Substitutions in a minibinder for Acidihalobacter acyltransferase

Target sequence: MEPPVSPPEVSDDAERLEGLAAIRCATLSLVQAAKYDLAICSHELEPLLYNEESFTEAVSHLARNGRHARVRLLIREHDTLVRQGHRLLRLAQQIPSHIEIRRIAPEHRHSMHGFLIADDGVFYQPQTTVYEARVSMHDRRWARSLSAEFQRLWDYSIDDPHLRRLAFVG

Starting binder: HKELEVNRAHSEKKGTYFAAAIIPSEDIEKYKEFVDSKYVEVVNNGDYYSLTFDLDNEESLNLFKKLVELFLSQ

The two are predicted to dock like this:
Amino acid sequence: MEPPVSPPEVSDDAERLEGLAAIRCATLSLVQAAKYDLAICSHELEPLLYNEESFTEAVSHLARNGRHARVRLLIREHDTLVRQGHRLLRLAQQIPSHIEIRRIAPEHRHSMHGFLIADDGVFYQPQTTVYEARVSMHDRRWARSLSAEFQRLWDYSIDDPHLRRLAFVG
Amino acid sequence: HKELEVNRAHSEKKGTYFAAAIIPSEDIEKYKEFVDSKYVEVVNNGDYYSLTFDLDNEESLNLFKKLVELFLSQ
Repeated sequence: MEPPVSPPEVSDDAERLEGLAAIRCATLSLVQAAKYDLAICSHELEPLLYNEESFTEAVSHLARNGRHARVRLLIREHDTLVRQGHRLLRLAQQIPSHIEIRRIAPEHRHSMHGFLIADDGVFYQPQTTVYEARVSMHDRRWARSLSAEFQRLWDYSIDDPHLRRLAFVG
Repeated sequence: HKELEVNRAHSEKKGTYFAAAIIPSEDIEKYKEFVDSKYVEVVNNGDYYSLTFDLDNEESLNLFKKLVELFLSQ
């Protein structure tokens, strides 16, 4: 197994989180405080974290009420998101001008880390399968570092036709 | 008119085709035969269910067709 790509430098002042409840609370707080940008790098928009009703309502509020709000979502794998449905997928389909989901390029899919950047707030998870994370509600240096990594992944990311809406009309 | 939302994909990991019907929880009783089937993967997300069908499995494919027919007959 190839080692993960080293993440951008993690802030020494970041709060350490353990457990799903703490992580849900922190990511919700980050999105609720955001005014302009939300970026999520994930494996599959992990349902227990990102498909929660309160979280997806906060994303919807940001996207609908922010004047220049932009929500960018990266996934490595689409199977879970497509099979289970996902509230963020539905939002991206409803307001595509503000919410976009793209798939990380195949050559970049080996890493296991995840992160969320909400303006200057940051959430970082060394492994998306483990509920251990670091968070800061405001850390511009860390946010810039992770934003550079996000932008690199985004620039090489691809559209995924499996994320397009289908419907039968009765 | 109502819409039946369906997600459909080829699974790169499994090498199979699947479809997932997204059913509002208030409508799920109409689809109970699918919820109870071993040929349908069921996920309850609170306000909606996802019913996933393996389109490469004959029994699952037939159930998917039946679900669509049931929806269109309403």

All structures and binding outcomes described here come from computation, and none has been measured.

Trial 1. What do N7→W and R8→S do in the binder's first strand? N7 rests on target V82 and hydrogen-bonds to its backbone, while R8 only grazes the target.

Result: The pair is computed to be favorable and becomes the working design. W7 lies against target L89, R90, Q93 and R165, while S8 makes little contact. The broad ring probably helps by covering leucine and the nonpolar stems of longer side chains, though its effect is not isolated.

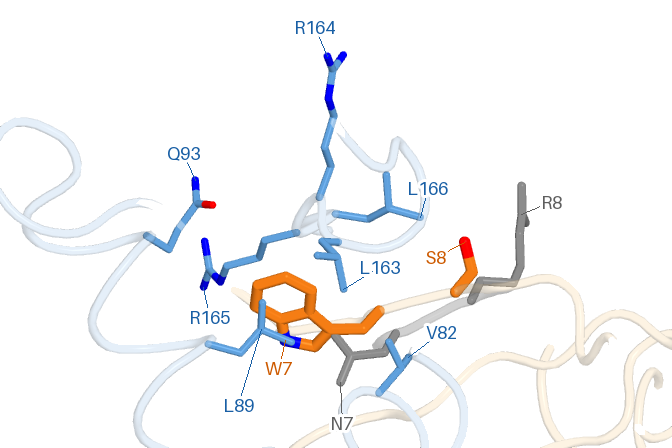
N7→W and R8→S near target V82, L89 and R165, with old side chains gray, new ones orange and target residues blue. Dashes in these pictures mark polar contacts in a single prediction; the text goes by what most predictions agree on, which may be fewer bonds.

Trial 2. How does H10→Y fare further along that strand? Binder H10 leans on target H162, and its backbone hydrogen-bonds to H78.

Result: This is a far better predicted binder, and Y10 joins the working design. It keeps both contacts and adds a backbone-to-backbone hydrogen bond with H162. The larger ring may seat the strand where that bond can form.

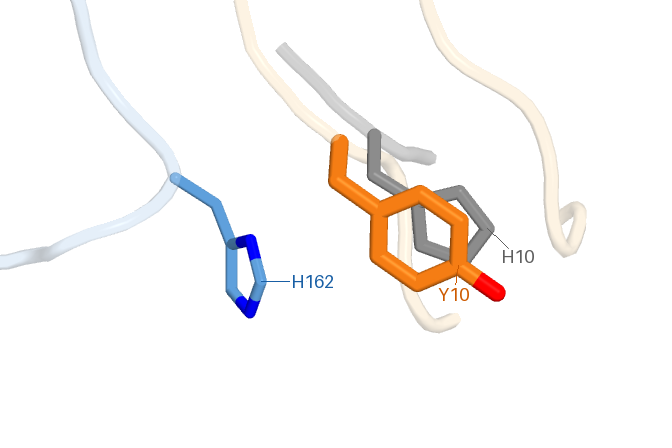
H10→Y beside target H162.

Trial 3. What follows from K2→S, E5→I and K14→N? Binder K2 shares a backbone hydrogen bond with target G170, first-strand E5 forms a salt bridge with R90 and lies against R165, and loop residue K14 sits near the similarly charged R83.

Result: The variant is far inferior by the score and is dropped. It cannot be placed reliably on the target, so no contacts explain the outcome. Removing an acid from between arginines is one plausible cost.

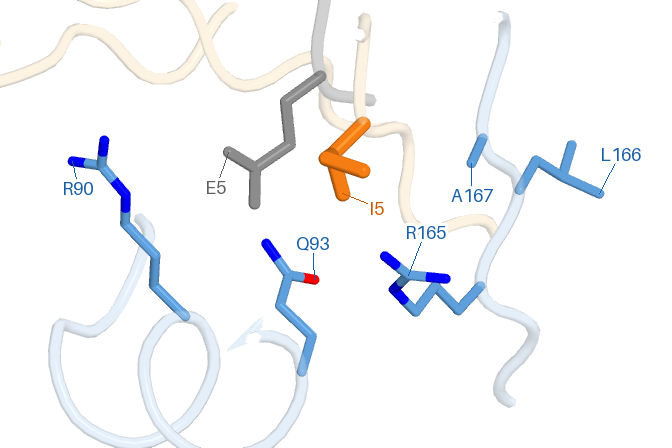
E5→I with target R90, Q93 and R165.

Trial 4. What about E5→F with V6→I? Binder E5 pairs with target R90, while V6 touches F168 and bonds to L166 through the backbones.

Result: These substitutions are computed to be strongly unfavorable and are discarded. Again the binder's position is uncertain. Phenylalanine cannot form the salt bridge, but the bulkier isoleucine could also be responsible.

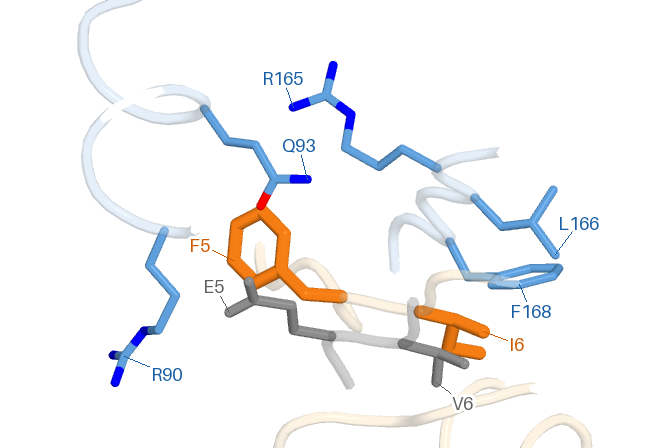
E5→F and V6→I with target R90, L166 and F168.

Trial 5. Does a hydroxyl matter in A9→S? Binder A9, in the first strand, sits against target L163.

Result: The designs are about level by the score, so A9 stays. S9 retains L163 and adds hydrogen bonds to target H78 and D160. These may merely repay the cost of taking polar groups out of water.

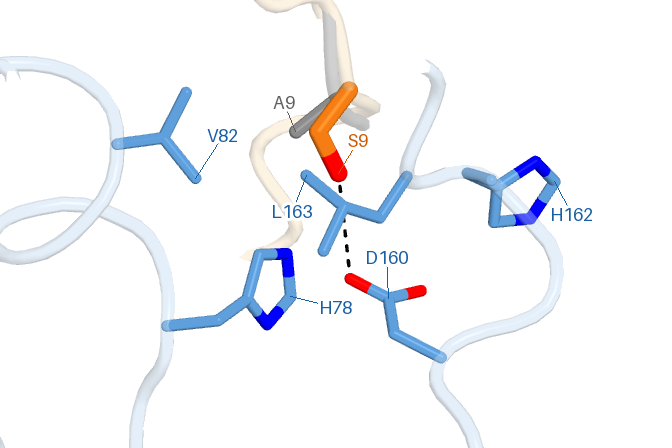
A9→S among target H78, D160 and L163.

Trial 6. What happens with E5→S, E12→Q and K14→R? Binder E5 forms a salt bridge with target R90. In the loop, E12 forms another with R103 despite lying near E77, and K14 is close to R83.

Result: A much poorer predicted binder emerges and is set aside. S5 hydrogen-bonds to target Q93, Q12 has no lasting contact, and R14 presses on R83. Lost salt bridges and crowded positive charges could each contribute.

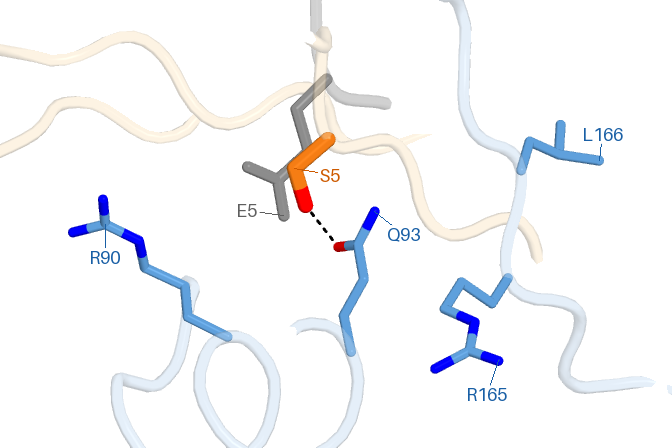
E5→S with target R90, Q93 and R165.

Trial 7. How does N45→M affect the loop between the binder's third and fourth strands? N45 hydrogen-bonds to target N51 and the backbone of Q84, and its own backbone bonds to R87.

Result: By the score, the variant is far inferior, and N45 is retained. M45 simply rests on Q84, while binder Y48 loses its packing on target G85 and R87. The small amide probably anchors this loop through bonds that methionine cannot supply.

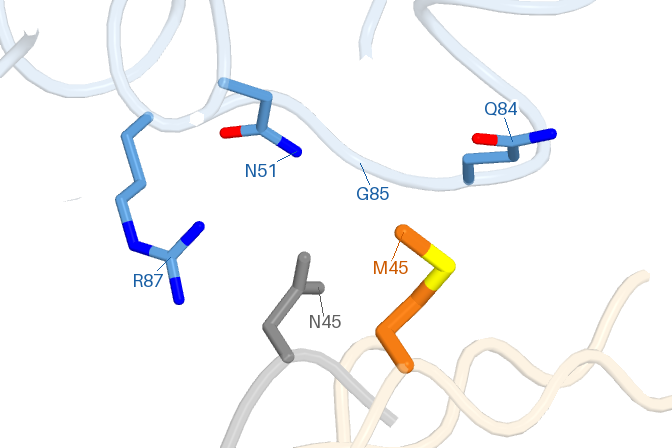
N45→M near target N51, Q84 and R87.

Trial 8. What does Y48→E do in the fourth strand? Binder Y48 lies across target G85, R87 and R90 and hydrogen-bonds to the G85 backbone.

Result: The substitution is computed to be highly unfavorable and is not kept. E48 gains a salt bridge with R90, but the ring's contacts vanish, as do binder N45's bonds to target N51 and R87. Covering this surface seems to matter more than matching its charge.

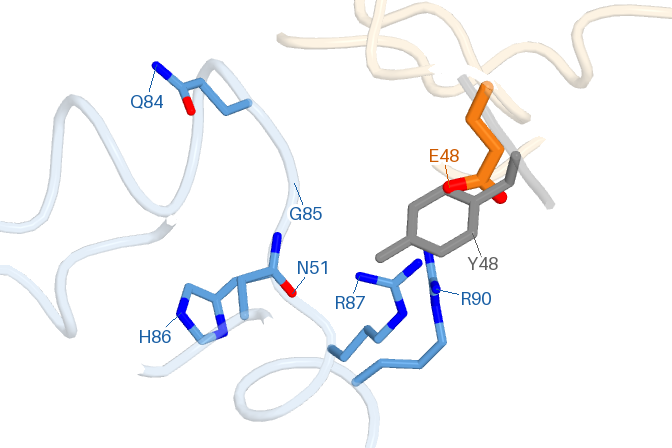
Y48→E near target G85, R87 and R90.

Trial 9. How do L4→Y, Y10→N and V43→A fare together? Binder L4 has packing and a backbone bond with target F168, Y10 has both with H162, and third-strand V43 touches Q84.

Result: They give a far poorer predicted binder and are dropped. Y4 keeps only the backbone bond, N10 hardly reaches H78 or H162, and A43 still touches Q84. Given trial 2, losing the tyrosine at position 10 is a likely part of the cost.

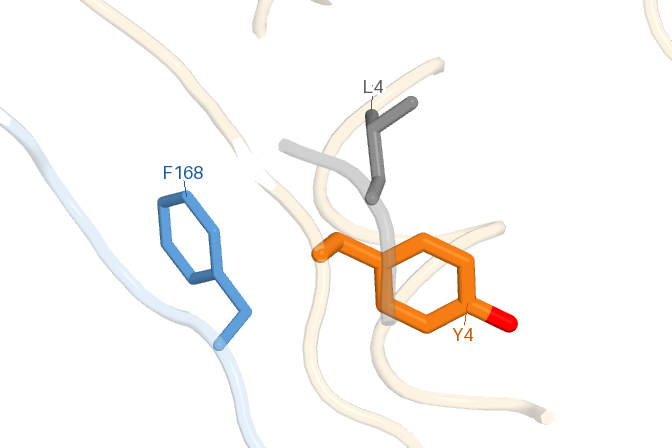
L4→Y beside target F168.

Trial 10. What comes of K2→M, E3→Y and W7→L? Binder K2 bonds to the target's G170 backbone, E3 forms a salt bridge with R165 and touches A167, and W7 spans L89, Q93, L163, R164 and R165.

Result: This combination is markedly inferior by the score, leaving the working design unchanged. M2 and Y3 only brush the target's tail, and L7 packs on V82 alone. The strand appears to lose its hold at both its start and its middle.

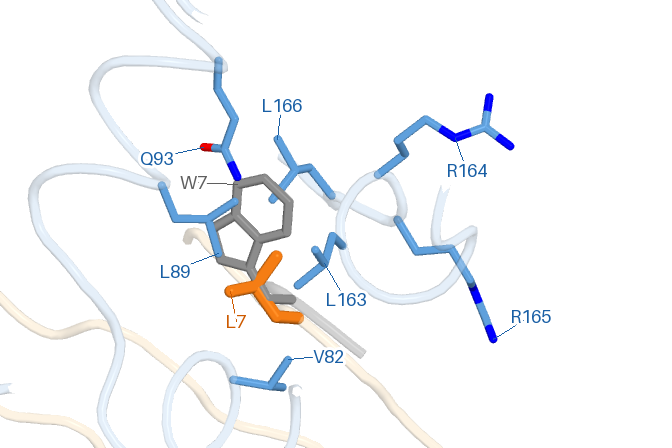
W7→L with target V82, L89, Q93 and R165.

Trial 11. What is the effect of F18→M in the second strand? Binder F18 covers target D79, V82 and R83 on a helix.

Result: The change is computed to be very unfavorable, so F18 stays. M18 reaches D79 and V82 but no longer packs on R83. A flat, rigid ring probably suits the arginine and the helix surface better than a flexible chain.

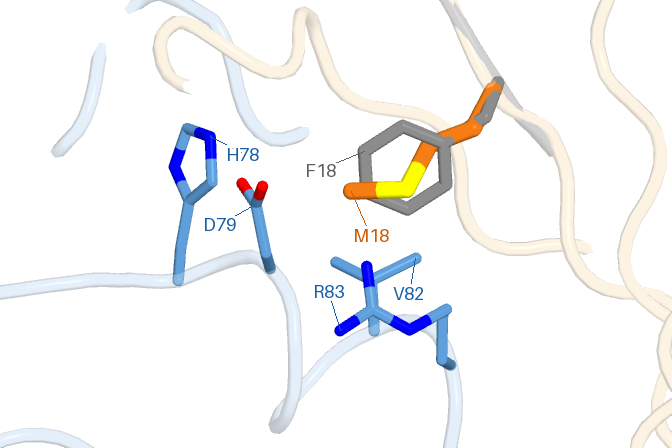
F18→M against target D79, V82 and R83.

Trial 12. What about E41→M with F71→M? Binder E41, in the third strand, forms a salt bridge with target R83, and F71, in the second helix, rests on F168 and V169.

Result: The pair makes a much poorer predicted binder and is discarded. Neither methionine holds a steady contact, and binder K2 and L4 lose their backbone bonds to the target. F71 may help pin the target's tail in place, although the lost salt bridge could matter too.

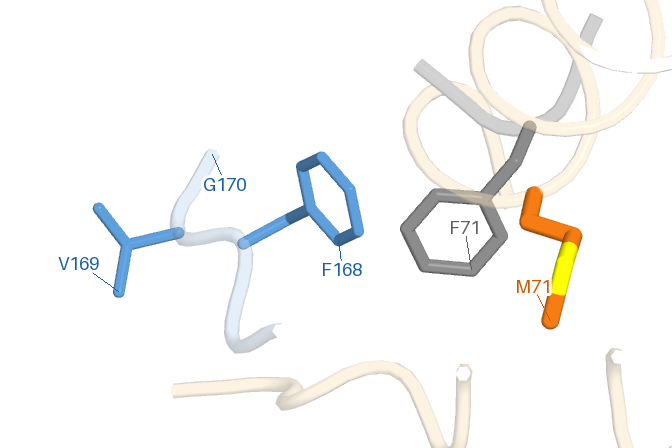
F71→M near target F168, V169 and G170.

Trial 13. How do W7→F, S8→F and F18→Y perform? Binder W7 fills the patch around target L89, L163 and R165, S8 shares a backbone bond with R164, and F18 covers D79, V82 and R83.

Result: The variant is superior by the score and becomes the working design. F7 occupies much the same patch, F8 keeps the backbone bond while packing on target L166, and Y18 adds a hydrogen bond to D79. Extending contacts while preserving most old ones is the likely benefit, though no single substitution can be credited.

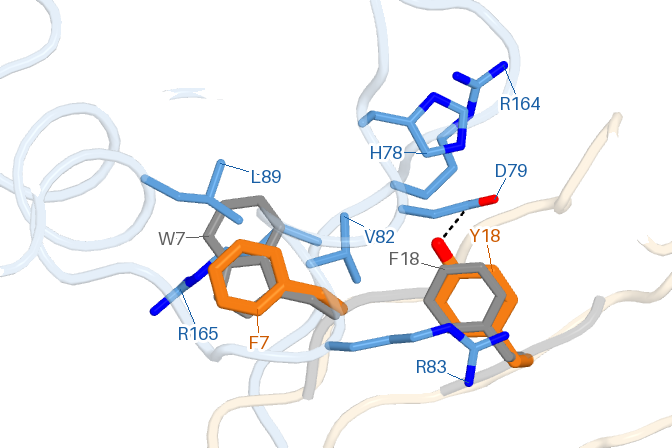
W7→F and F18→Y with target D79, V82, R83, L89 and R165.

Trial 14. What follows from L4→V, I22→R and S50→V? Binder L4 packs on target F168, second-strand I22 touches R90, and fourth-strand S50 hydrogen-bonds to the R83 backbone.

Result: The set is computed to be strongly unfavorable and is dropped. V4 keeps its backbone bond but loses the packing, R22 bonds to the V82 backbone, and V50 lies on R83 without a hydrogen bond. Besides those losses, an added positive charge may sit badly among the target's arginines.

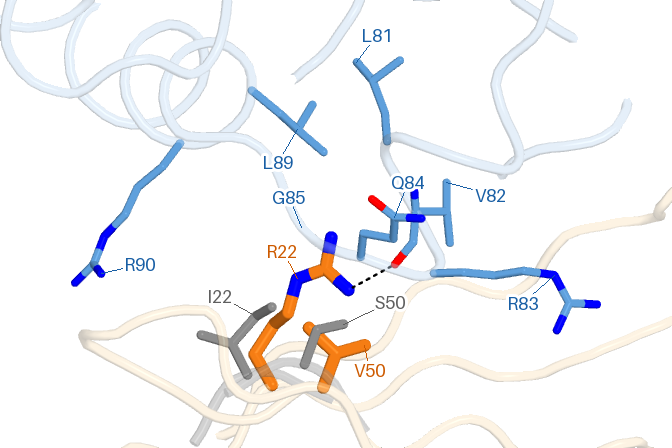
I22→R and S50→V near target V82, R83 and R90.

Trial 15. What do F8→P, Y10→H and S50→A change? Binder F8 and Y10 pair through their backbones with target R164 and H162, respectively, and S50 bonds to the R83 backbone.

Result: This is a poorer predicted binder and is not kept. P8 still touches L166 but loses the R164 bond, consistent with proline's missing backbone NH. H10 keeps hydrogen bonds to H78 and H162 without the packing, and A50 makes almost no contact. Any of these losses could contribute.

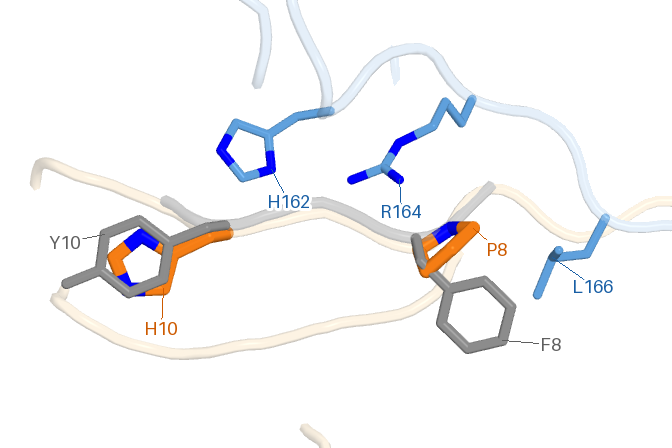
F8→P and Y10→H with target H162, R164 and L166.

Trial 16. How do E5→N, F7→L and F71→N fare? Binder E5 forms salt bridges with target R90 and R165, F7 covers L89, R90, Q93, L163 and R165, and F71 lies on F168 through G170.

Result: The design is far inferior by the score and is set aside. N5 merely touches R165, L7 shifts toward V82 and away from L89 and Q93, and N71 has only a backbone bond to G170. Losing charge pairing and aromatic coverage together probably explains the decline.

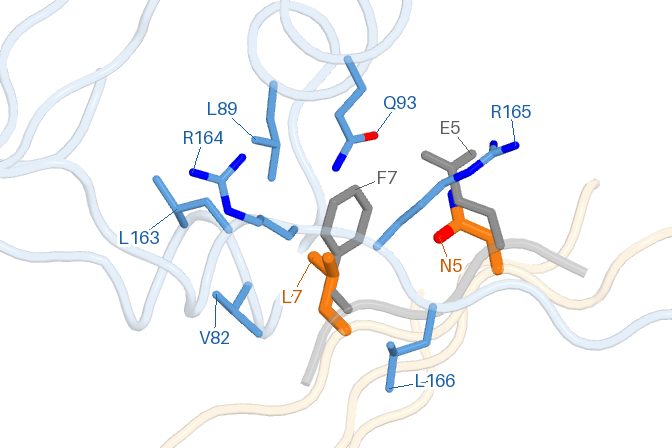
E5→N and F7→L with target V82, L89, Q93 and R165.

The best design overall comes from trial 13. It carries N7→F, R8→F, H10→Y and F18→Y relative to the start and is a far better predicted binder, with a confidently modelled interface.

Final binder: HKELEVFFAYSEKKGTYYAAAIIPSEDIEKYKEFVDSKYVEVVNNGDYYSLTFDLDNEESLNLFKKLVELFLSQ

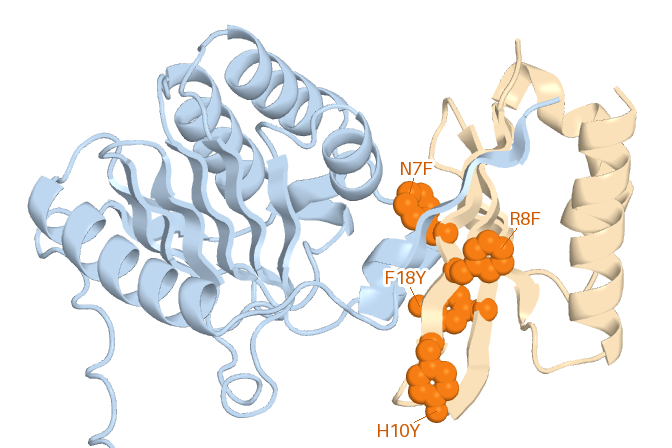
The final complex, with the target pale blue, the binder pale orange and side chains that differ from the start as orange spheres.

The predictions favor a binder whose first strand pairs with the target's backbone from H162 to G170, with rings covering the surfaces alongside. Single substitutions give the clearest support: tyrosine at binder position 10 against target H162, an aromatic residue at 18 over D79, V82 and R83, asparagine at 45 by N51 and Q84, and tyrosine at 48 across G85, R87 and R90. Position 9 accepts alanine or serine.

Evidence from combined substitutions is less certain. It favors phenylalanine or tryptophan at binder position 7, phenylalanine at 8 and 71, leucine at 4, a hydroxyl at 50, and glutamates at 3, 5, 12 and 41 facing the target's arginines. The predictions argue against proline in the pairing strand, added positive charge near those arginines, and trading an interface ring for a smaller or more flexible side chain, even one that gains a salt bridge.